Engineer: A phenylalanine on a helix of our target, the D3 protein, sits among several side chains of a 68-residue minibinder, and I want to understand the site around it.

The target sequence is: MAFEWTDEAFAMIADKYDEALEAMVAAHRENNPSDESTDDELKGKYTTEALAEAVEGTDATVAGARMKLAKAGRYFKKPEGAKKTAKTASTSKGGGRTSKAEAQAALISVLTGKLGIDEASLEMDQFEKLTGKFAQHLADVLNTVNVA

The starting binder is: SNFFMRHMAKKREFLQLFRKQLQMILDLMKEKTKDMKDKKKRERILQQVRDANAKAFTKAEKMDNFDD

Co-folded model of the target and the binder:
């Protein structure tokens, strides 16, 4: 079944997109108070994330919503060269082969300990499907989150 | 042979699963912080989770091996 783009569906998604952009711009300014970027530049920075939130819970695709917003003149394009290609040829080769179970345990430890998520809220069967490499990588990047 | 097509199908299936898991983590953080008085702090935390999820998904898109 394809998502049906009625005027009401478009208005809902466009309003959610604008709301998400405003919230993300406000958070950016709180985290970077001396940043001189304009609101439009910041909206371009967060446009993909805001669009993903706007279509959340619907059958709409990100690509379809982007096309509709762009046609209506409401889509904020990402600035050229703002894409982080943090291709770190990093030497964080631990040389270790972490077992799948150990990597999944590390991920859950970050979620419940650092992020404070209740373990009962975790759908453990979904996490059993992660490979060890992805579970460890996700644990590593989530470990950079500062909740304090 | 259809080996390449099966590999790409496995990749697509894995990426769909991984995206759902990343979204679940964000949703749980939204629920955990929903009553936080400092709304600016809440959005800062949620933005960091979104950024972490994006980094993880970008790495997953670039990998060619989805078996452990």
């Amino acid at each position: 079944m394809a998502f049906e783009w009625t005027d009401e569906a478009f208005a809902m998604i466009a309003d959610k997109y604008d709301e998400a952009l405003e919230a993300m711009v406000a958070a950016h300014r709180e985290n970077n108070p001396s940043d001189e970027s304009t609101d439009d530049e910041l909206k371009g920075k967060y446009t993909t994330e805001a669009l993903a939130e706007a279509v959340e819970g619907t059958d709409a695709t990100v690509a379809g919503a982007r096309m509709k917003l762009a046609k209506a003149g409401r889509y904020f394009k990402k600035p050229e060269g703002a894409k982080k290609t943090a291709k770190t040829a990093s030497t964080s080769k631990g040389g270790g082969r972490t077992s799948k179970a150990e990597a999944q345990a590390a991920l859950i430890s970050v979620l419940t300990g650092k992020l404070g998520i209740d373990e009962a809220s975790l759908e453990m069967d979904q996490f059993e499907k992660l490979t060890g490499k992805f579970a460890q990588h996700l644990a590593d990047v989530l470990n950079t989150v500062n909740v304090a | 042979s259809n080996f390449f097509m099966r590999h790409m199908a496995k990749k697509r299936e894995f990426l769909q699963l991984f995206r759902k898991q990343l979204q679940m983590i964000l949703d749980l953080m939204k629920e955990k912080t929903k009553d936080m008085k400092d709304k600016k702090k809440r959005e800062r935390i949620l933005q960091q989770v979104r950024d972490a999820n994006a980094k993880a998904f970008t790495k997953a898109e670039k990998m060619d091996n989805f078996d452990d």

Analyst: Every structure and binding change here is a computed prediction, with nothing measured. That phenylalanine is the target's F134. It belongs to a hydrophobic surface that continues through L130, L138, L142 and L115, which the binder covers with two helices and a closing loop.

Engineer: The starting binder is the current lead, then. True or false: A56→H would impair recognition of the target.

Analyst: True, predicted recognition is badly impaired. On the binder's second helix, A56 only grazes target H137, L138 and V141. With histidine there, the complex has no reliable predicted arrangement, so I can only infer that the ring needs more room than this spot offers.

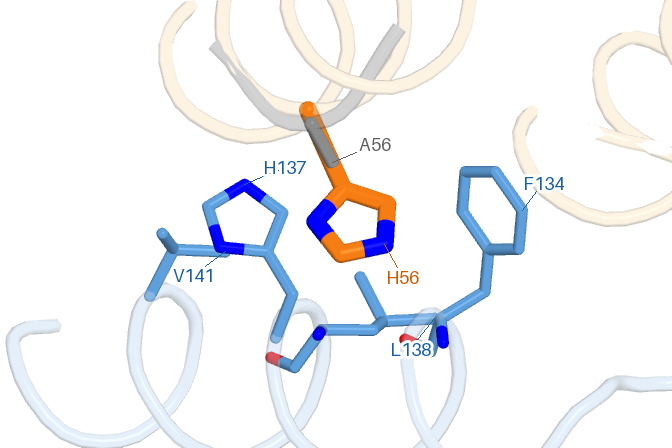
A56→H near target F134, H137, L138 and V141, with the old side chain gray, the new one orange and target residues blue. In every panel, a dashed line is a polar contact in that particular model; a bond that most other predictions lack is treated as absent in the text.

Engineer: Does K40→A give better affinity than the current lead has?

Analyst: No, predicted affinity is about equal. Neither lysine nor alanine keeps contact with the target from this second-helix position. The binder shifts, but the long, charged side chain appears dispensable.

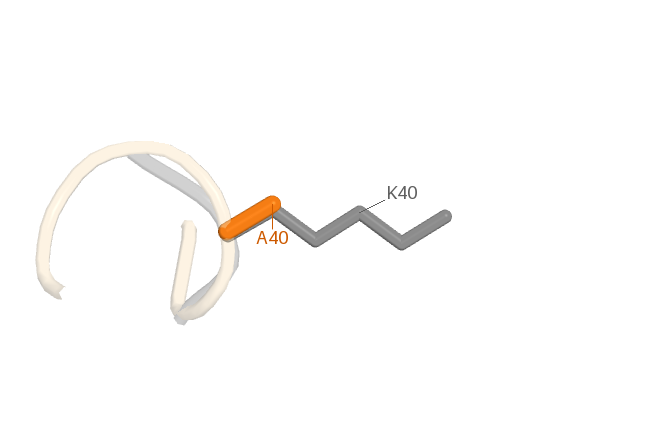
K40→A, with no target residue close enough to show.

Engineer: Is the K62→H candidate likely to gain or lose affinity?

Analyst: Likely neither; affinity is expected to hold. Position 62 lies at the end of the second helix, where neither side chain engages the target consistently.

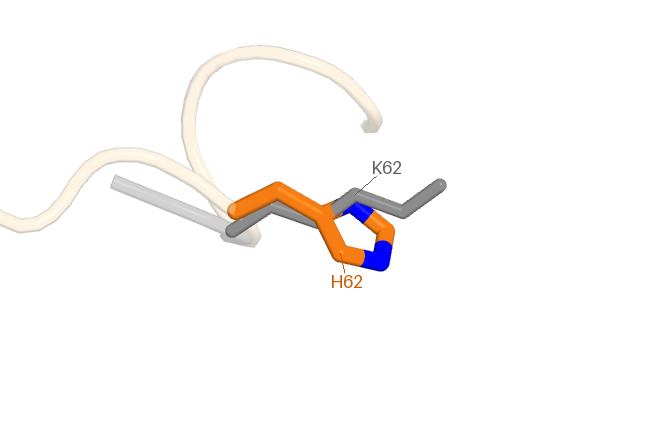
K62→H, with no target residue nearby.

Engineer: If I introduce K40→Y, what happens to binding?

Analyst: Predicted binding stays put. Tyrosine finds no lasting partner either. Elsewhere, binder L28 picks up target S121, without evident benefit.

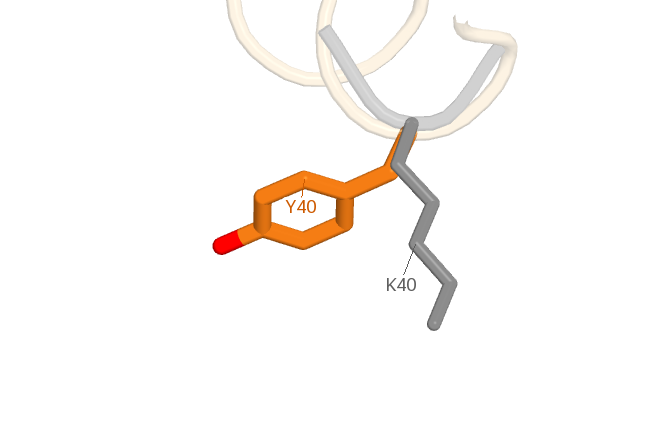
K40→Y, with no target residue in range.

Engineer: Tell me plainly whether K59→R helps or harms binding.

Analyst: Neither, really, in the prediction. K59, on the second helix, rests against target H137, and arginine does the same. One long, positive side chain seems to stand in for the other.

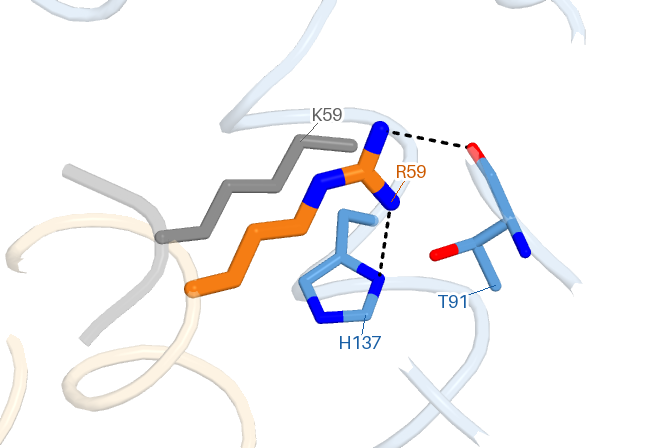
K59→R with target T91 and H137.

Engineer: Can you tell me whether R50→A improves or worsens binding?

Analyst: Neither; the modelled effect looks neutral. From the second helix, R50 touches target M24 and forms a salt bridge with target E53. Alanine gives up both, and the binder repositions. Salt bridges often earn little because their charges are also comfortable in water, which may apply here.

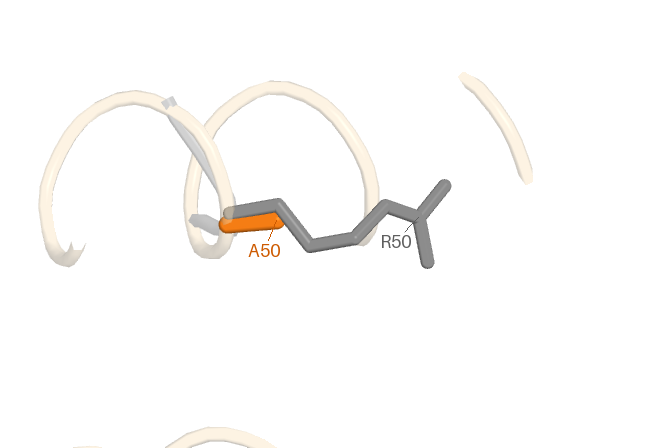
R50→A, with no target residue drawn.

Engineer: K32→L would impair recognition. True?

Analyst: True, recognition is predicted to suffer. On the first helix, K32 lies against target L115 and G116 and hydrogen-bonds to the G116 backbone. Leucine's side chain cannot make that bond, a plausible cause, though this candidate's placement is too uncertain to confirm it.

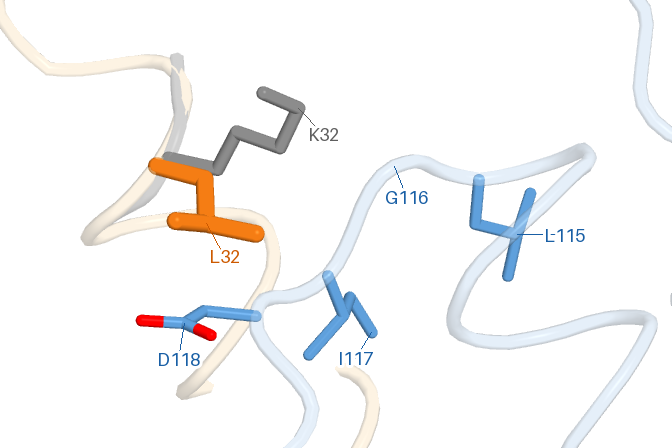
K32→L beside target L115, G116, I117 and D118.

Engineer: Does K59→F give better affinity than the current lead has?

Analyst: Yes, better predicted affinity. Where lysine meets only target H137, phenylalanine meets K133, F134 and H137. The binder shifts and its Q21 loses target L130, but the broad ring probably covers this aromatic patch better than lysine or arginine can. This candidate becomes the current lead.

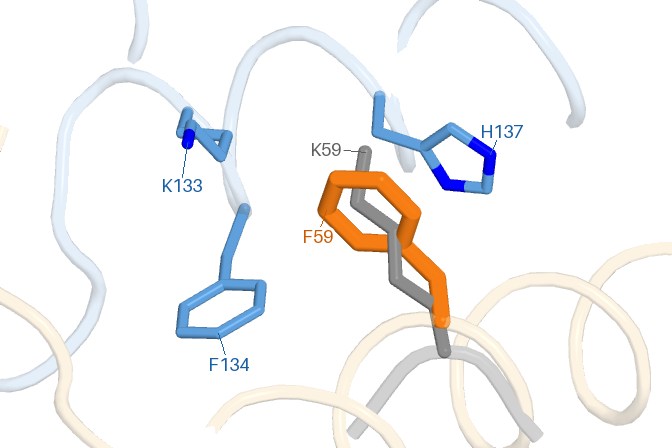
K59→F with target K133, F134 and H137.

Engineer: Assess whether adding F18→V is likely to gain or lose affinity.

Analyst: Likely to gain, and the predicted gain is large. In the current lead, F18 on the first helix touches target L130; valine touches target F134 instead. The binder resettles, bringing its F14, L17 and M24 against target T131, L130 and L122 respectively, while its Q21 loses a hydrogen bond to the target's Q126 backbone. I infer that the smaller side chain lets the helix seat better. The current lead now carries F18→V + K59→F.

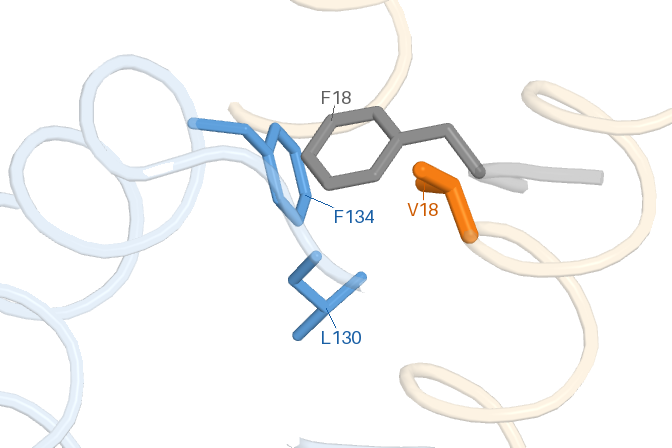
F18→V beside target L130 and F134.

Engineer: Suppose I introduce D64→N. What happens to binding?

Analyst: Predicted binding decreases sharply. Neither residue holds a target contact from this position in the closing loop. Yet the binder moves, separating its F14 from target F134 and its M24 from target L122. The negative charge may help organize the loop, but direct contacts don't explain the result.

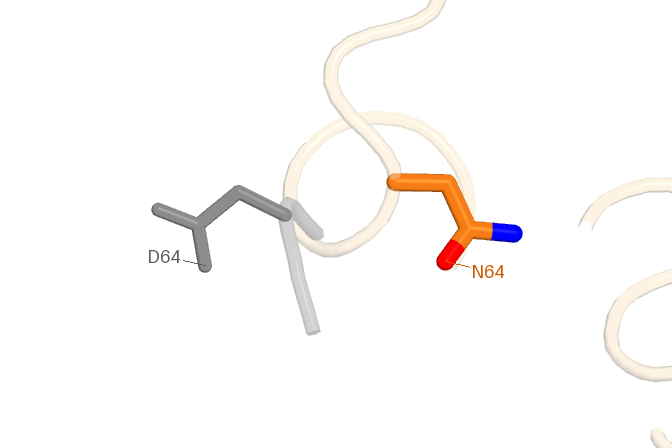
D64→N, with no target residue close enough to show.

Engineer: Plainly, does Q48→L help or harm?

Analyst: It harms predicted binding. On the second helix, Q48 touches target V145 and hydrogen-bonds to the target's N146 backbone; leucine keeps only the V145 contact. Binder V49 and A52 also lose target V145 and V141, although binder K41 gains a bond to the target's A148 backbone. Leucine may be unsettling the neighbouring packing, so I can't simply blame the missing bond.

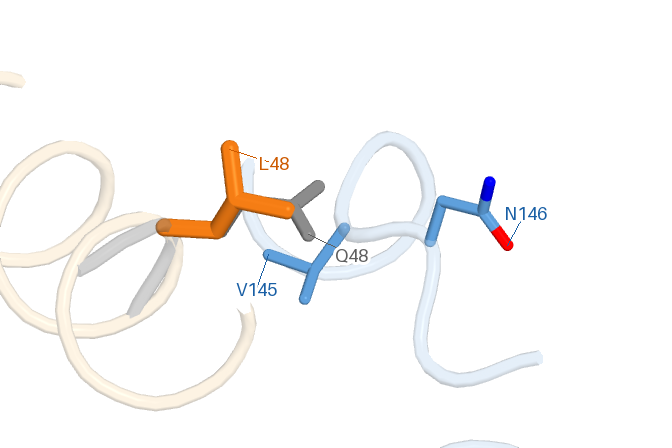
Q48→L with target V145 and N146.

Engineer: Does M24→R on the binder improve or worsen binding?

Analyst: Neither; it is computed to be neutral. This first-helix methionine leans on target L122 and E123, whereas arginine hydrogen-bonds to the backbone of target S121. Trading packing for a polar contact appears to come out even.

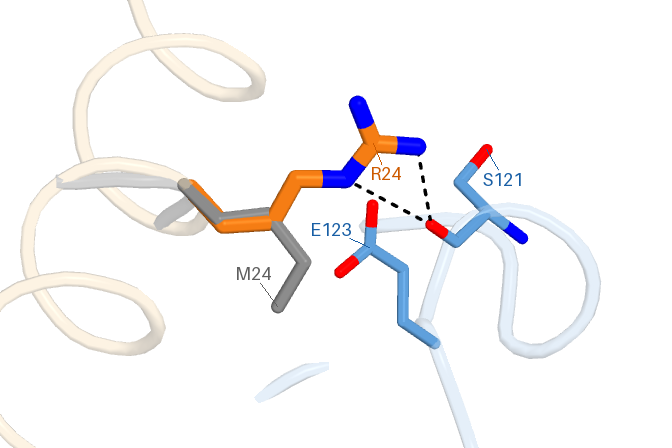
Binder M24→R near target S121 and E123.

Engineer: True or false: D64→L would impair recognition.

Analyst: True, modelled recognition is impaired. The binder shifts again, and leucine, like aspartate, has no stable target partner. With both a polar and a hydrophobic replacement faring worse, aspartate probably serves the binder's own shape or charge balance.

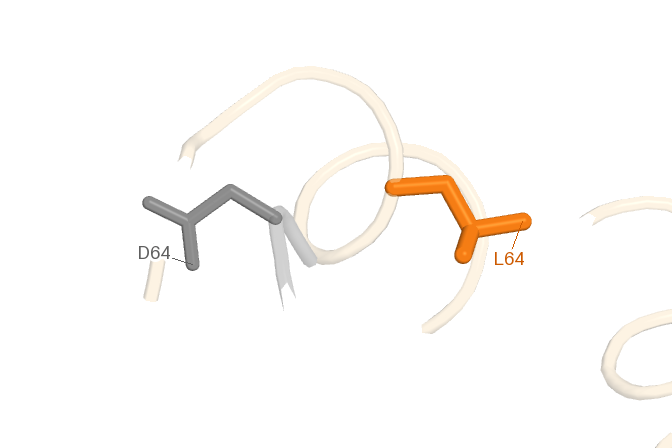
D64→L, with no target residue nearby.

Engineer: Does Q21→V give better affinity than the current lead has?

Analyst: Yes, affinity is predicted to be better. In the current lead, Q21 on the first helix only brushes target E123, Q126, F127 and L130. Valine settles against the last three, and a compact hydrophobic group plausibly suits that phenylalanine and leucine better than an amide does. Binder F4, M8 and K20 also gain target M24, A27 and Q126 respectively, while binder M24 loses target L122. The current lead becomes F18→V + Q21→V + K59→F.

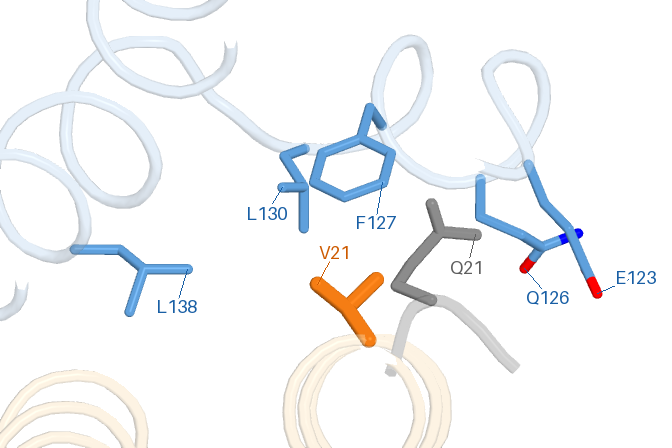
Q21→V among target E123, Q126, F127, L130 and L138.

Engineer: Is the M29→F candidate likely to gain or lose affinity?

Analyst: Likely to lose it, by the prediction. Both side chains reach target L115 and I117 from the first helix, but with the ring the binder moves. Its I25 gains target L142, while its F4, M8 and K32 lose their packing against target M24, A27 and L115. Flexible methionine may fit where a rigid ring displaces the helix.

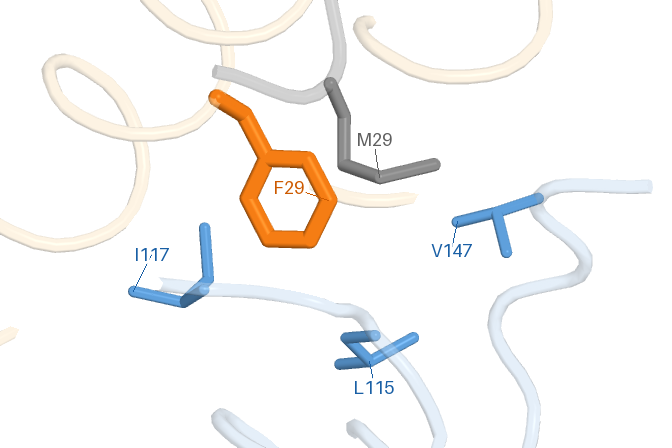
M29→F beside target L115, I117 and V147.

Engineer: What happens to binding if I introduce L15→G?

Analyst: Computed binding decreases greatly. L15 merely skims target N31, and glycine has no regular contact. Farther away, binder F4, M8 and D68 come off target M24, A27 and T131. Glycine tends to destabilize helices, so the likely cost is to the first helix's structure.

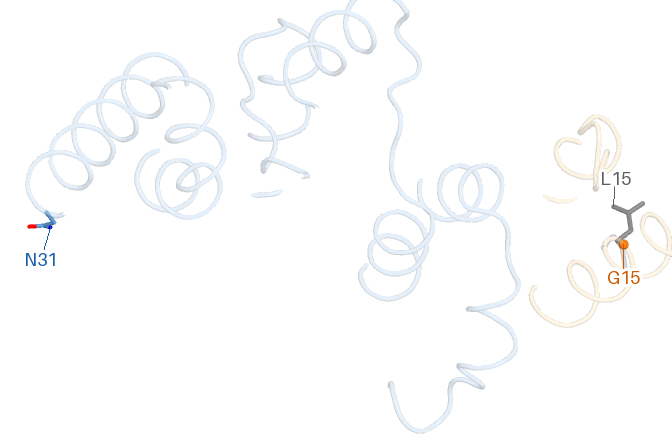
L15→G near target N31.

Engineer: Tell me plainly whether V49→W helps or harms.

Analyst: It harms predicted binding severely. V49, on the second helix, touches target V145, and tryptophan adds target L115 and L142. But the binder shifts: its M29 and K32 lose target L115, and its I45 replaces its K41 against target A148. The bulky ring seems to win contacts by displacing its neighbours.

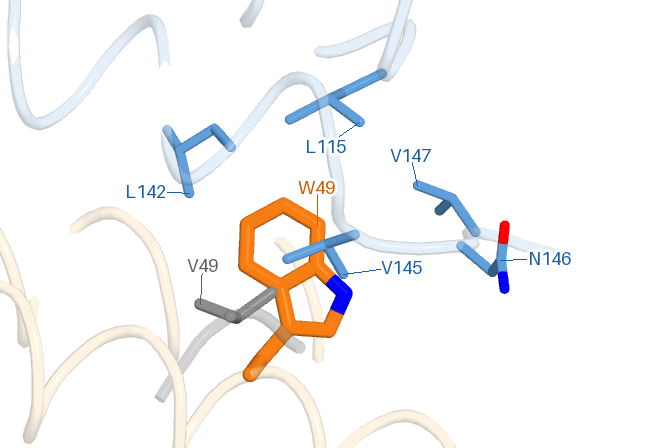
V49→W among target L115, L142, V145, N146 and V147.

Engineer: Can you tell me whether K20→E improves or worsens binding?

Analyst: Neither; the prediction looks neutral. Lysine on the first helix rests on target Q126, and glutamate hydrogen-bonds to it, so either charge seems acceptable. Binder F4 and M8 lose target M24 and A27 here too, suggesting that those losses alone don't explain the earlier declines.

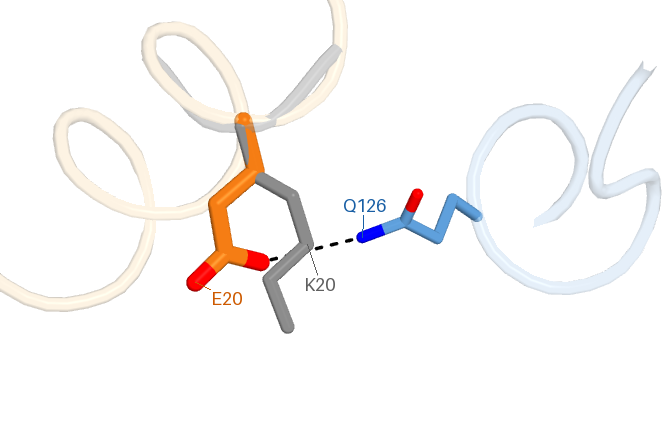
K20→E with target Q126.

Engineer: Q48→S would impair recognition. True?

Analyst: Not true; predicted recognition stays steady. Serine gives up glutamine's bond to the target's N146 backbone and scarcely reaches target V145 and N146, while binder K55 gains target V141. That bond therefore looks dispensable, and leucine's trouble at this position more likely comes from its branched, nonpolar bulk.

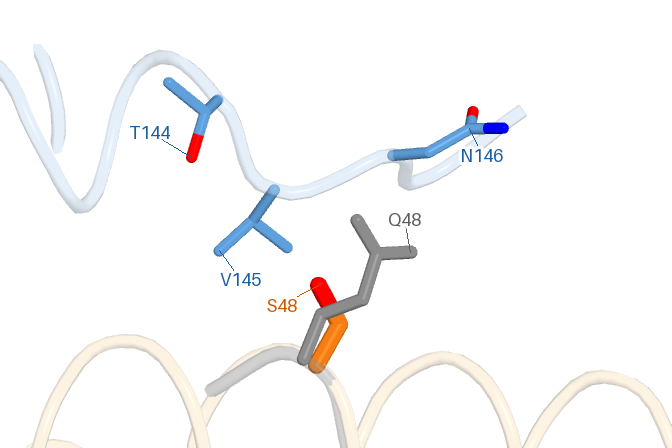
Q48→S near target T144, V145 and N146.

Engineer: Which candidate ranks best overall?

Analyst: The one carrying F18→V + Q21→V + K59→F, which is predicted to bind far better than the start, with a confidently modelled interface.

Its sequence is: SNFFMRHMAKKREFLQLVRKVLQMILDLMKEKTKDMKDKKKRERILQQVRDANAKAFTFAEKMDNFDD

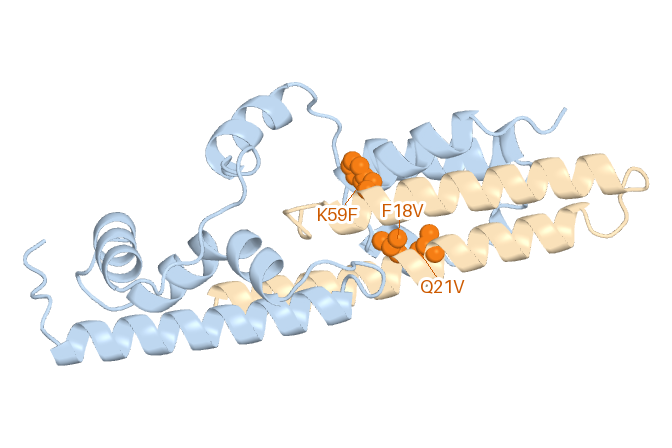
The whole final complex, with the target pale blue, the binder pale orange and the side chains of F18→V + Q21→V + K59→F as orange spheres.

Engineer: So what does this target want from a binder?

Analyst: The predictions favor hydrophobic side chains sized to their space. Target F134 is the hub, surrounded by binder F14, V18, A56, F59, A60 and M63. There, the binder does best with an aromatic ring at 59, compact valine at 18 and small alanine at 56. Valine at binder position 21 suits target F127 and L130. Farther along, the favored binder residues are flexible M29 against target L115 and I117, K32 beside target G116, and modest V49 against target V145.

On the binder, the predictions also favor a polar residue over leucine at 48, and keeping L15 and D64 although they make little or no target contact. Positions 20, 24, 40, 50 and 62 tolerate the replacements tried. The changes to avoid are rings at 18, 29, 49 or 56, leucine at 32, glycine at 15, and removal of the aspartate at 64.